# Designing a minibinder against a DUF2591 family protein

The target is a DUF2591 family protein from Burkholderiales, possibly a single domain of it: MRTDRELLELAARANWAQEVADDEISLRYCEINDGILYLHADNQDHNGRDREFVWNPLTDDGDALRLAVKLSLRVEARPDGHIYVWSGEYLIWRDFAFNEHVDHEREAAMRRAIVNTAAEIGAHPKQHNDGGAE

The starting design is a 73-residue minibinder: MSKVNIVRDDTGTLVAFFNIKGEAEPVFVPKGKKDAVLALLRRKGKFVDEDEVEVPEEDAAEVFAEAQEIAAQ

The predicted pose of the binder on its target:
Amino acid sequence: MRTDRELLELAARANWAQEVADDEISLRYCEINDGILYLHADNQDHNGRDREFVWNPLTDDGDALRLAVKLSLRVEARPDGHIYVWSGEYLIWRDFAFNEHVDHEREAAMRRAIVNTAAEIGAHPKQHNDGGAE
Amino acid sequence: MSKVNIVRDDTGTLVAFFNIKGEAEPVFVPKGKKDAVLALLRRKGKFVDEDEVEVPEEDAAEVFAEAQEIAAQ
Repeated sequence: MRTDRELLELAARANWAQEVADDEISLRYCEINDGILYLHADNQDHNGRDREFVWNPLTDDGDALRLAVKLSLRVEARPDGHIYVWSGEYLIWRDFAFNEHVDHEREAAMRRAIVNTAAEIGAHPKQHNDGGAE
Repeated sequence: MSKVNIVRDDTGTLVAFFNIKGEAEPVFVPKGKKDAVLALLRRKGKFVDEDEVEVPEEDAAEVFAEAQEIAAQ
């Protein structure tokens, strides 16, 4: 079972895989501050200035939405509380054990399912790297 | 051969993920239709374990459509 740090690192690798391969950015893991994971991504176009930002799709709706869009993830929130997120070769779902439809818990479960799916993508790079997975 | 991955959740609902044109496409199967979809998969494919079925690639789209129809009844 992966820790939140491992999930976020792998999800970031998936999210920016093309930009890193094209040598447009580099990813930098930052120490957790007040329990918040910070990942820096910089983009050096013409000149020289790193652009650092906080990125955490486990806790930020916008980061999660952009991650799902970037990776073309499929999302299904079922009426019974189950959440399914998947892409092509990678499947993930999370049960939402709830008391009476607590919305913020369902939203956190959705973010976590998105991040887990992205982390699976990041952990199994396409055949360009090593080939081996389906 | 085309793989069908079966996911069972803790409420007894079954989701069959078919590989259609390289994408995982789900059929969400209500509890009342689970046995009928599993029977379809036994007829049209080969279980390699309880959660994975192999179906001839030329049949995958037809089996997917039949599973959708059963689940929607």

The site is a stretch of target β-sheet with exposed aromatic and charged side chains. The binder meets it mainly with its first three strands. Binder Val15, Phe17, Pro26 and Phe28 cover target Tyr84 and Trp86, and binder Val7 rests on target Trp93. Binder Glu25 forms a salt bridge with target Arg74, while binder Asp9 lies close to a like charge, target Asp80.

Every structure here is computed, and every binding outcome is a prediction drawn from a modeled interface, not a measurement. All substitutions are in the binder, and each mutant is made from and compared with the best design so far.

## Asparagine 5 to tryptophan, aspartate 9 to asparagine, leucine 14 to alanine

This mutant is predicted to bind better and becomes the best design so far. The pose shifts, and on strand 1, Trp5 reaches target Ile92 where asparagine had no steady partner. Asn9 sheds the charge near target Asp80, keeps the hydrogen bond to Tyr84 and adds one to Arg94. Added hydrophobic contact and reduced repulsion may both help. Position 14, on strand 2, has no steady contact either way.

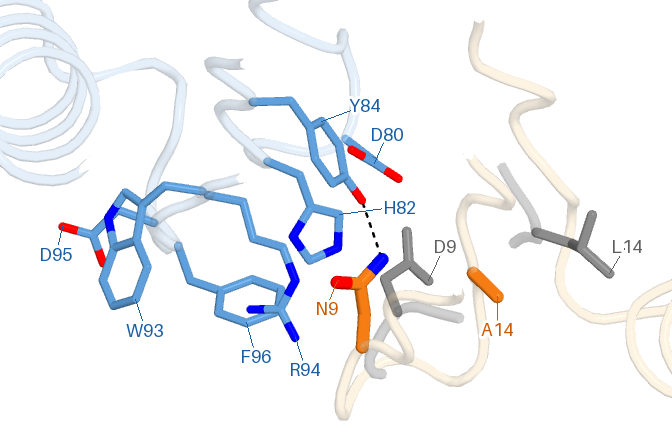
Aspartate 9 to asparagine and leucine 14 to alanine near target Asp80, Tyr84 and Arg94, with old side chains gray, new ones orange and target residues blue. Dashes in these pictures mark polar contacts in a single prediction; the discussion ignores those that don't recur across predictions.

## Asparagine 9 to glutamate, threonine 11 to serine, valine 55 to isoleucine

Predicted binding improves, and all three substitutions carry forward. Glu9 turns the hydrogen bond with target Arg94 into a salt bridge; being longer than the original aspartate, it may place its charge more usefully in this pose. In the adjoining loop, Ser11 hydrogen-bonds to target His82, which threonine only grazed. Position 55, on strand 5, stays off the interface.

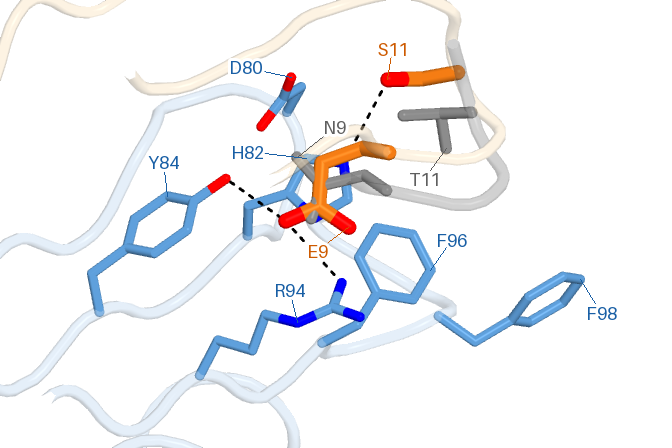
Asparagine 9 to glutamate and threonine 11 to serine, with target His82, Tyr84 and Arg94.

## Glutamate 9 to asparagine, valine 15 to alanine, phenylalanine 64 to tyrosine

The mutant is predicted to bind much worse and is set aside. Glu9 had engaged target His82, Tyr84 and Arg94, and Val15 on strand 2 had covered Tyr84. The binder now sits differently, with both replacements against target Trp93, an arrangement that apparently does not repay those losses here. Position 64, in helix 2, has no steady contact.

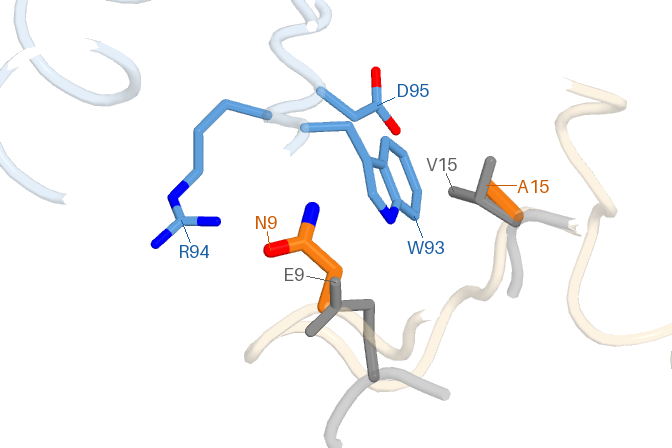
Glutamate 9 to asparagine and valine 15 to alanine beside target Trp93, Arg94 and Asp95, with the old binder laid onto the new pose.

## Glutamate 9 to asparagine, valine 15 to alanine, alanine 61 to glutamate

This combination is also predicted to bind much worse, with no reliable placement on the target. It removes the acid that paired with target Arg94 and trims the side chain over Tyr84. Ala61, in helix 2, had no target partner, so contacts cannot tell us what glutamate does there.

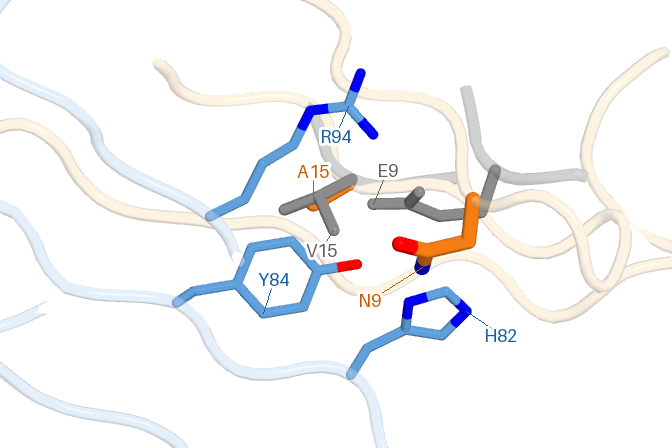
Glutamate 9 to asparagine and valine 15 to alanine, laid onto the earlier pose near target His82, Tyr84 and Arg94.

## Serine 11 to asparagine, valine 15 to methionine, phenylalanine 28 to histidine

The result is predicted to bind worse and is not kept. Asn11 trades a hydrogen bond with target His82 for one with Asp80, and Met15 still covers Tyr84. On strand 3, Phe28 had spanned target Glu76, Arg78 and Tyr84, whereas His28 touches only Arg78, with a hydrogen bond. The smaller, more polar ring may give up useful packing.

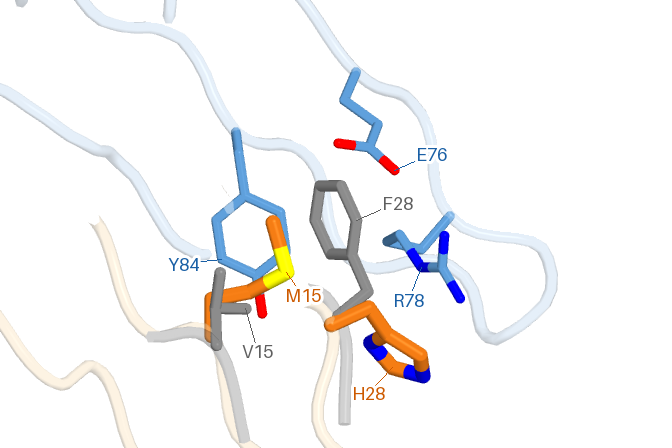
Phenylalanine 28 to histidine and valine 15 to methionine, with target Glu76, Arg78 and Tyr84.

## Glutamate 23 to aspartate, alanine 24 to lysine, phenylalanine 28 to methionine

These strand 3 substitutions are predicted to make binding much worse, and the binder adopts another pose. Ala24 had made backbone hydrogen bonds with target Trp86 and Gly88; Lys24 merely lies against Gly88 and Leu91. Met28 leaves phenylalanine's patch for target Trp93, and Asp23 loses glutamate's faint contacts. The lost backbone bonds and aromatic packing are plausible costs.

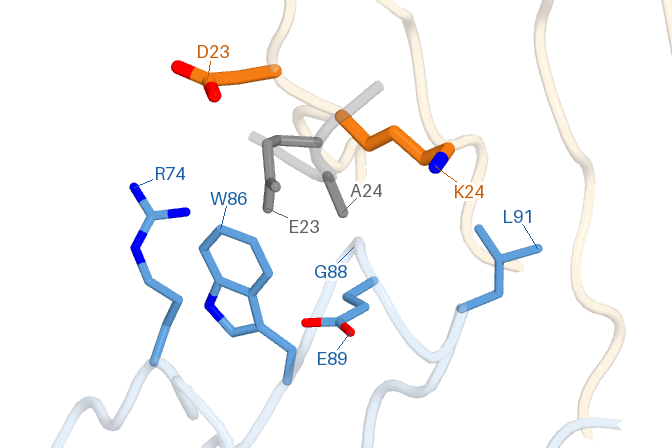
Alanine 24 to lysine and glutamate 23 to aspartate near target Arg74, Trp86, Gly88 and Leu91.

## Lysine 3 to arginine, glutamate 9 to serine, phenylalanine 17 to tyrosine

Predicted binding is much worse, and no convincing complex emerges. Serine cannot reproduce Glu9's salt bridge with target Arg94. Tyrosine adds a hydroxyl on strand 2 where Phe17 met target Trp86 and Ile92, perhaps burying an unpaired polar group. Arginine keeps the charge of strand 1's Lys3, which lay against target Tyr90.

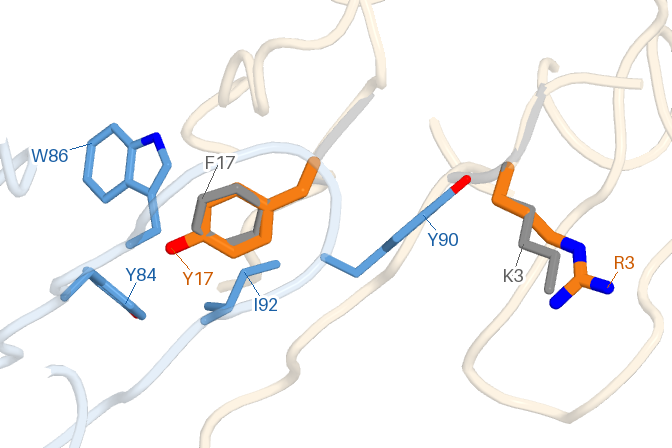
Phenylalanine 17 to tyrosine and lysine 3 to arginine, laid onto the earlier pose near target Trp86, Tyr90 and Ile92.

## Glutamate 9 to asparagine, valine 15 to alanine, lysine 34 to glutamate

This mutant is predicted to bind much better and becomes the best design so far. The pose shifts: Asn9 and Ala15 leave target Tyr84 for Trp93, and Asn9 hydrogen-bonds to Asp95. Binder Val7 gains a backbone hydrogen bond to target Trp93 and joins Trp5 against Leu91. These gains seem to outweigh the lost links from Glu9 to target Arg94 and Ser11 to His82.

The same substitutions at 9 and 15 fared badly twice, with a different third change each time. Yet position 34, in helix 1, has no steady target contact before or after, so the contacts do not explain why this combination differs.

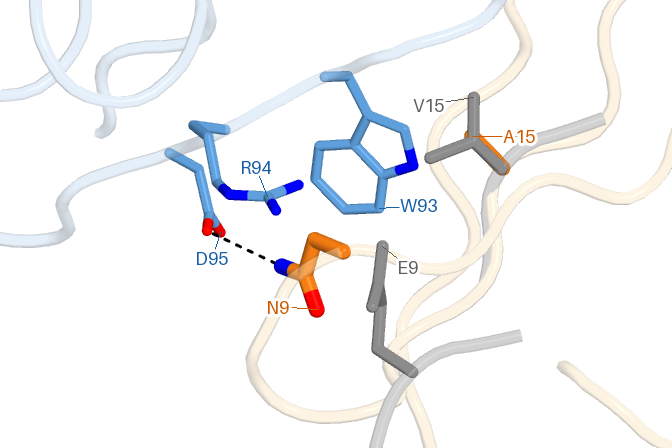
Glutamate 9 to asparagine and valine 15 to alanine beside target Trp93, Arg94 and Asp95, with the old binder laid onto the new pose.

## Tryptophan 5 to leucine, valine 7 to phenylalanine, threonine 13 to valine

The mutant is predicted to bind much worse, with its placement uncertain. Leucine offers target Leu91 less surface than Trp5 did, and phenylalanine may crowd the spot where Val7's backbone bonds to Trp93. Strand 2's Thr13, also against target Trp93, keeps its shape but loses its hydroxyl.

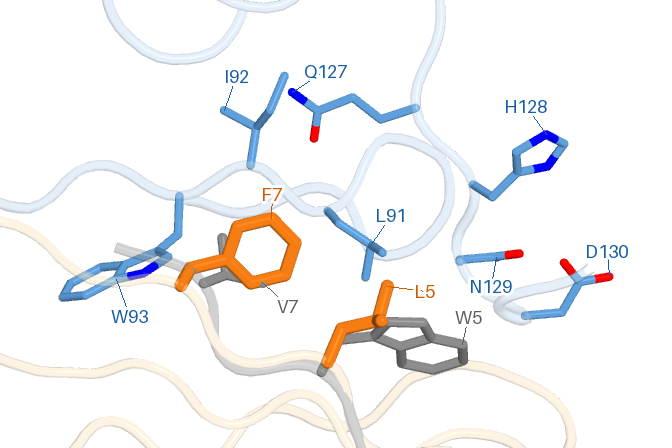
Valine 7 to phenylalanine and tryptophan 5 to leucine, laid onto the earlier pose near target Leu91, Ile92 and Trp93.

## Aspartate 10 to asparagine, threonine 13 to valine, alanine 14 to valine

Much worse binding is predicted. Neutralizing Asp10 in the loop removes a like charge near target Asp95, but also a salt bridge with Arg94. The pose shifts, Val13 and Asn9 leave target Trp93, and Val7 loses its backbone bond. Val14 only brushes target His82 and Tyr84. New contacts elsewhere apparently fail to compensate.

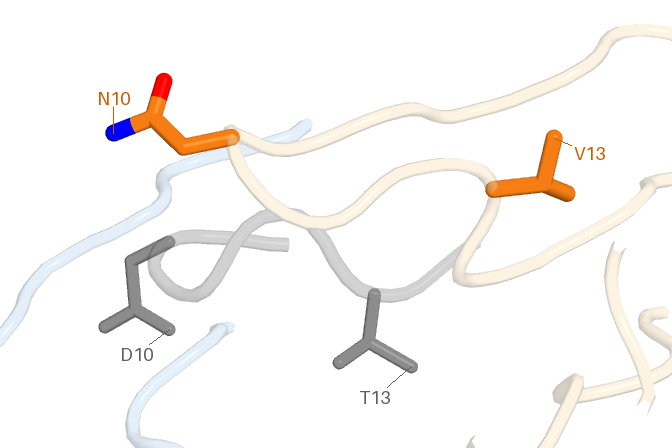
Aspartate 10 to asparagine and threonine 13 to valine, with the old binder laid onto the new pose and no target residue near enough to draw.

## Lysine 3 to glycine, alanine 14 to lysine, phenylalanine 17 to alanine

The binder is predicted to bind much worse and finds no dependable pose. Phe17 had bridged target Trp86, Leu91 and Trp93, a hydrophobic surface that alanine is probably too small to cover. Lys3 had no steady contact and Ala14 only grazed target Trp93, though glycine could loosen strand 1.

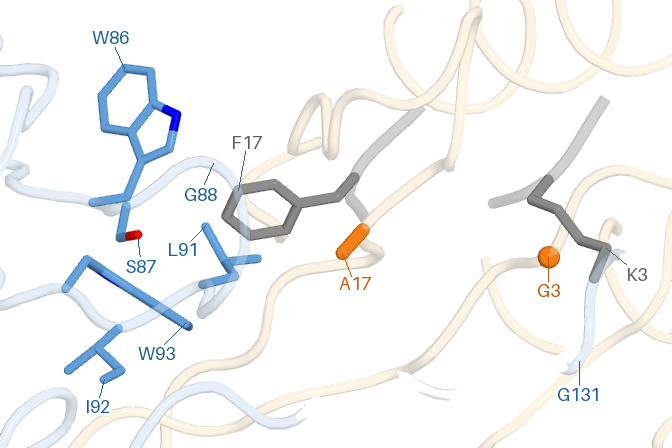
Phenylalanine 17 to alanine and lysine 3 to glycine, with target Trp86, Leu91 and Trp93.

## Threonine 13 to phenylalanine, alanine 24 to leucine, glutamate 25 to lysine

Here predicted binding is much worse. The larger Phe13 and Leu24 keep their old partners, target Trp93 and Gly88. Reversing the charge at strand 3's position 25 breaks its salt bridge with target Arg74, although binder Glu23 takes over. The pose shifts and Val7's backbone bond disappears, suggesting a poorer fit.

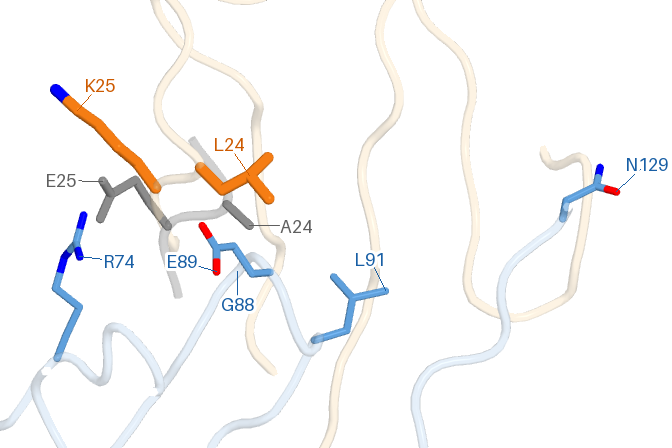
Alanine 24 to leucine and glutamate 25 to lysine, with target Arg74, Gly88 and Leu91.

## Arginine 8 to leucine, alanine 24 to glutamate, phenylalanine 28 to tyrosine

This set is predicted to bind much worse, leaving the complex poorly defined. Phe28 had nestled among target Tyr84, Trp86 and Trp93, where a hydroxyl may fit badly. Glutamate brings bulk and charge where Ala24 met target Gly88. Arg8, on strand 1, had only brushed target Trp93 and Arg94.

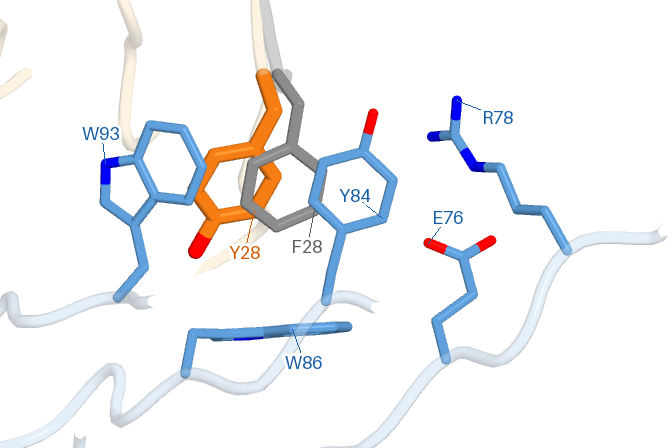
Phenylalanine 28 to tyrosine, laid onto the earlier pose among target Tyr84, Trp86 and Trp93.

## Arginine 8 to lysine, alanine 15 to valine, alanine 24 to leucine

The prediction is for much worse binding, without a trustworthy pose. Lysine preserves the charge at peripheral position 8, while both alanines grow. Valine served at 15 when that position faced target Tyr84, but may be too large against Trp93. Leu24 could likewise crowd target Gly88.

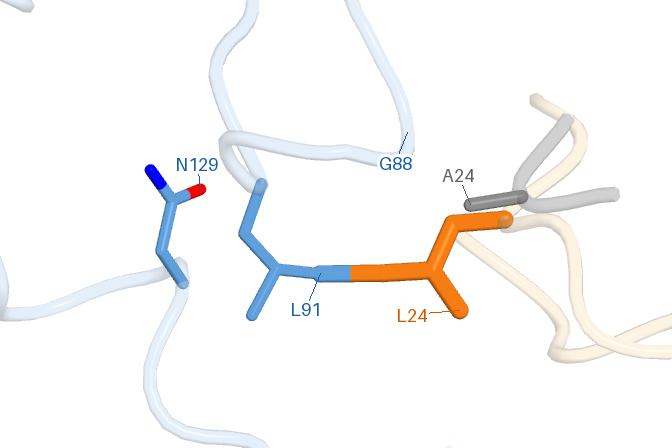
Alanine 24 to leucine near target Gly88 and Leu91.

## Tryptophan 5 to leucine, valine 7 to tryptophan, alanine 14 to isoleucine

This mutant is predicted to bind much worse, and its position on the target is unresolved. Once more, a smaller residue at 5 accompanies an aromatic at 7, plausibly upsetting the fit against target Leu91 and Trp93. The two changes are never separated, and Ile14 also adds bulk where alanine skimmed Trp93.

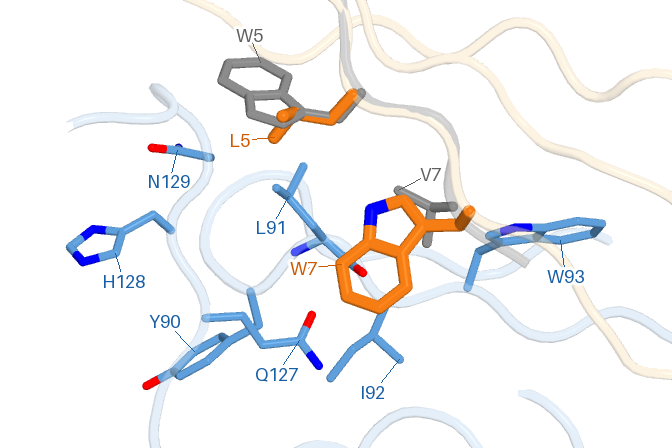
Valine 7 to tryptophan and tryptophan 5 to leucine, laid onto the earlier pose near target Leu91, Ile92 and Trp93.

## Aspartate 10 to arginine, phenylalanine 17 to arginine, phenylalanine 28 to leucine

Binding is predicted to be much worse, and no credible pose forms. Arg10 replaces the partner of target Arg94 with a like charge. Arg17 puts a charge where a ring met target Trp86, Leu91 and Trp93, and Leu28 offers less surface to the target's aromatic cluster. Any of these could contribute.

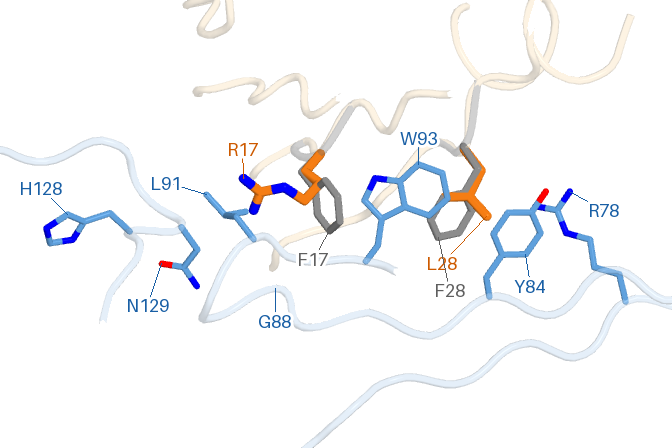
Phenylalanine 17 to arginine and phenylalanine 28 to leucine, laid onto the earlier pose near target Tyr84, Leu91 and Trp93.

## Phenylalanine 17 to leucine, glutamate 25 to leucine, glutamate 57 to lysine

The mutant is predicted to bind worse. Leu17 only skims target Trp86, Ser87 and Gly88, suggesting that hydrophobicity alone does not replace the ring. Leu25 cannot pair with target Arg74, though binder Glu23 again steps in, and Asn9 loses its hydrogen bond to target Asp95. Position 57, in helix 2, remains out of contact.

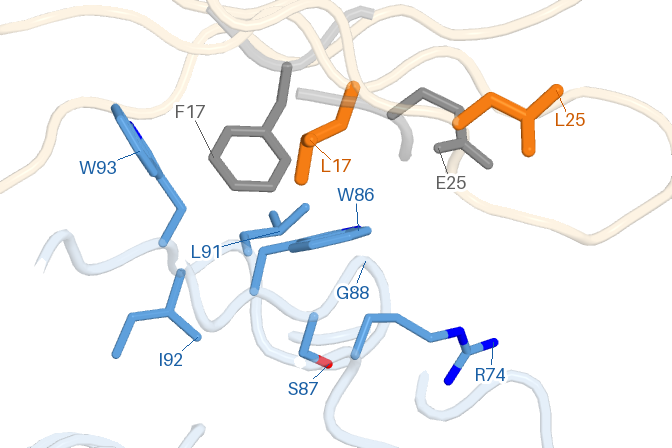
Phenylalanine 17 to leucine and glutamate 25 to leucine, with target Arg74, Trp86, Leu91 and Trp93.

## Aspartate 10 to glutamate, alanine 14 to isoleucine, phenylalanine 28 to tyrosine

Though two of the substitutions are conservative, the mutant is predicted to bind much worse and cannot be placed reliably. Glu10 lengthens the acid between target Arg94 and Asp95, Ile14 adds bulk near Trp93, and Tyr28 brings a hydroxyl to the aromatic cluster. The earlier contacts do not single out a cause.

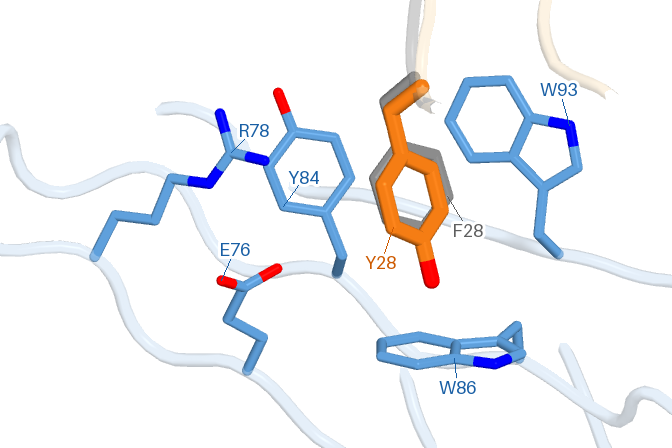
Phenylalanine 28 to tyrosine, laid onto the earlier pose near target Arg78, Tyr84, Trp86 and Trp93.

## The final design and what the target favors

The overall best design comes from the mutant combining Asn9, Ala15 and Glu34: MSKVWIVRNDSGTAAAFFNIKGEAEPVFVPKGKEDAVLALLRRKGKFVDEDEVEIPEEDAAEVFAEAQEIAAQ

It also carries Trp5, Ser11, Ala14 and Ile55 from the earlier improvements. It is predicted to bind much better than the starting design, with a confidently modeled interface.

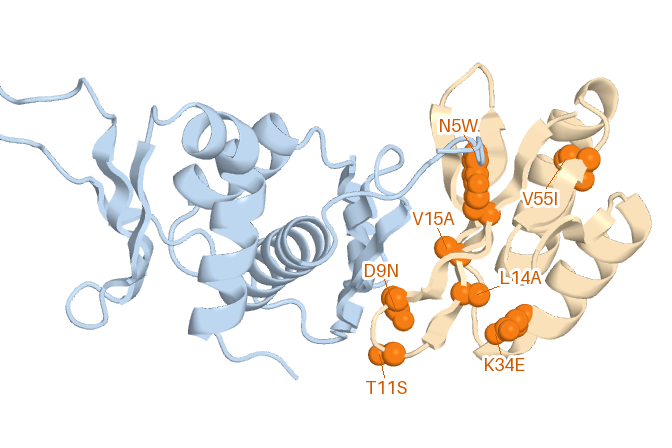
The whole final complex, with the target pale blue, the binder pale orange and side chains that differ from the start as orange spheres.

Because substitutions always came in groups, preferences at single positions are inferences. The predictions favor hydrophobic cover for target Tyr84, Trp86, Leu91 and Trp93, supplied by binder Trp5, Phe17, Pro26 and Phe28. Every mutant that replaces either phenylalanine, even with tyrosine, is predicted to bind worse.

Around these rings, the predictions favor compact side chains: binder Val7, Thr13 and Ala15 against target Trp93, Ala14 at its edge, and Ala24 against Gly88. Val7 also supplies a backbone hydrogen bond to Trp93. At the rim, binder Asp10 and Glu25 pair with target Arg94 and Arg74. Position 9 depends on the pose, with glutamate reaching target Arg94 in one and asparagine bonding to Asp95 in the final one.

The predictions argue against enlarging the compact positions, shrinking the rings or making them polar, and removing the acids that face the target's arginines.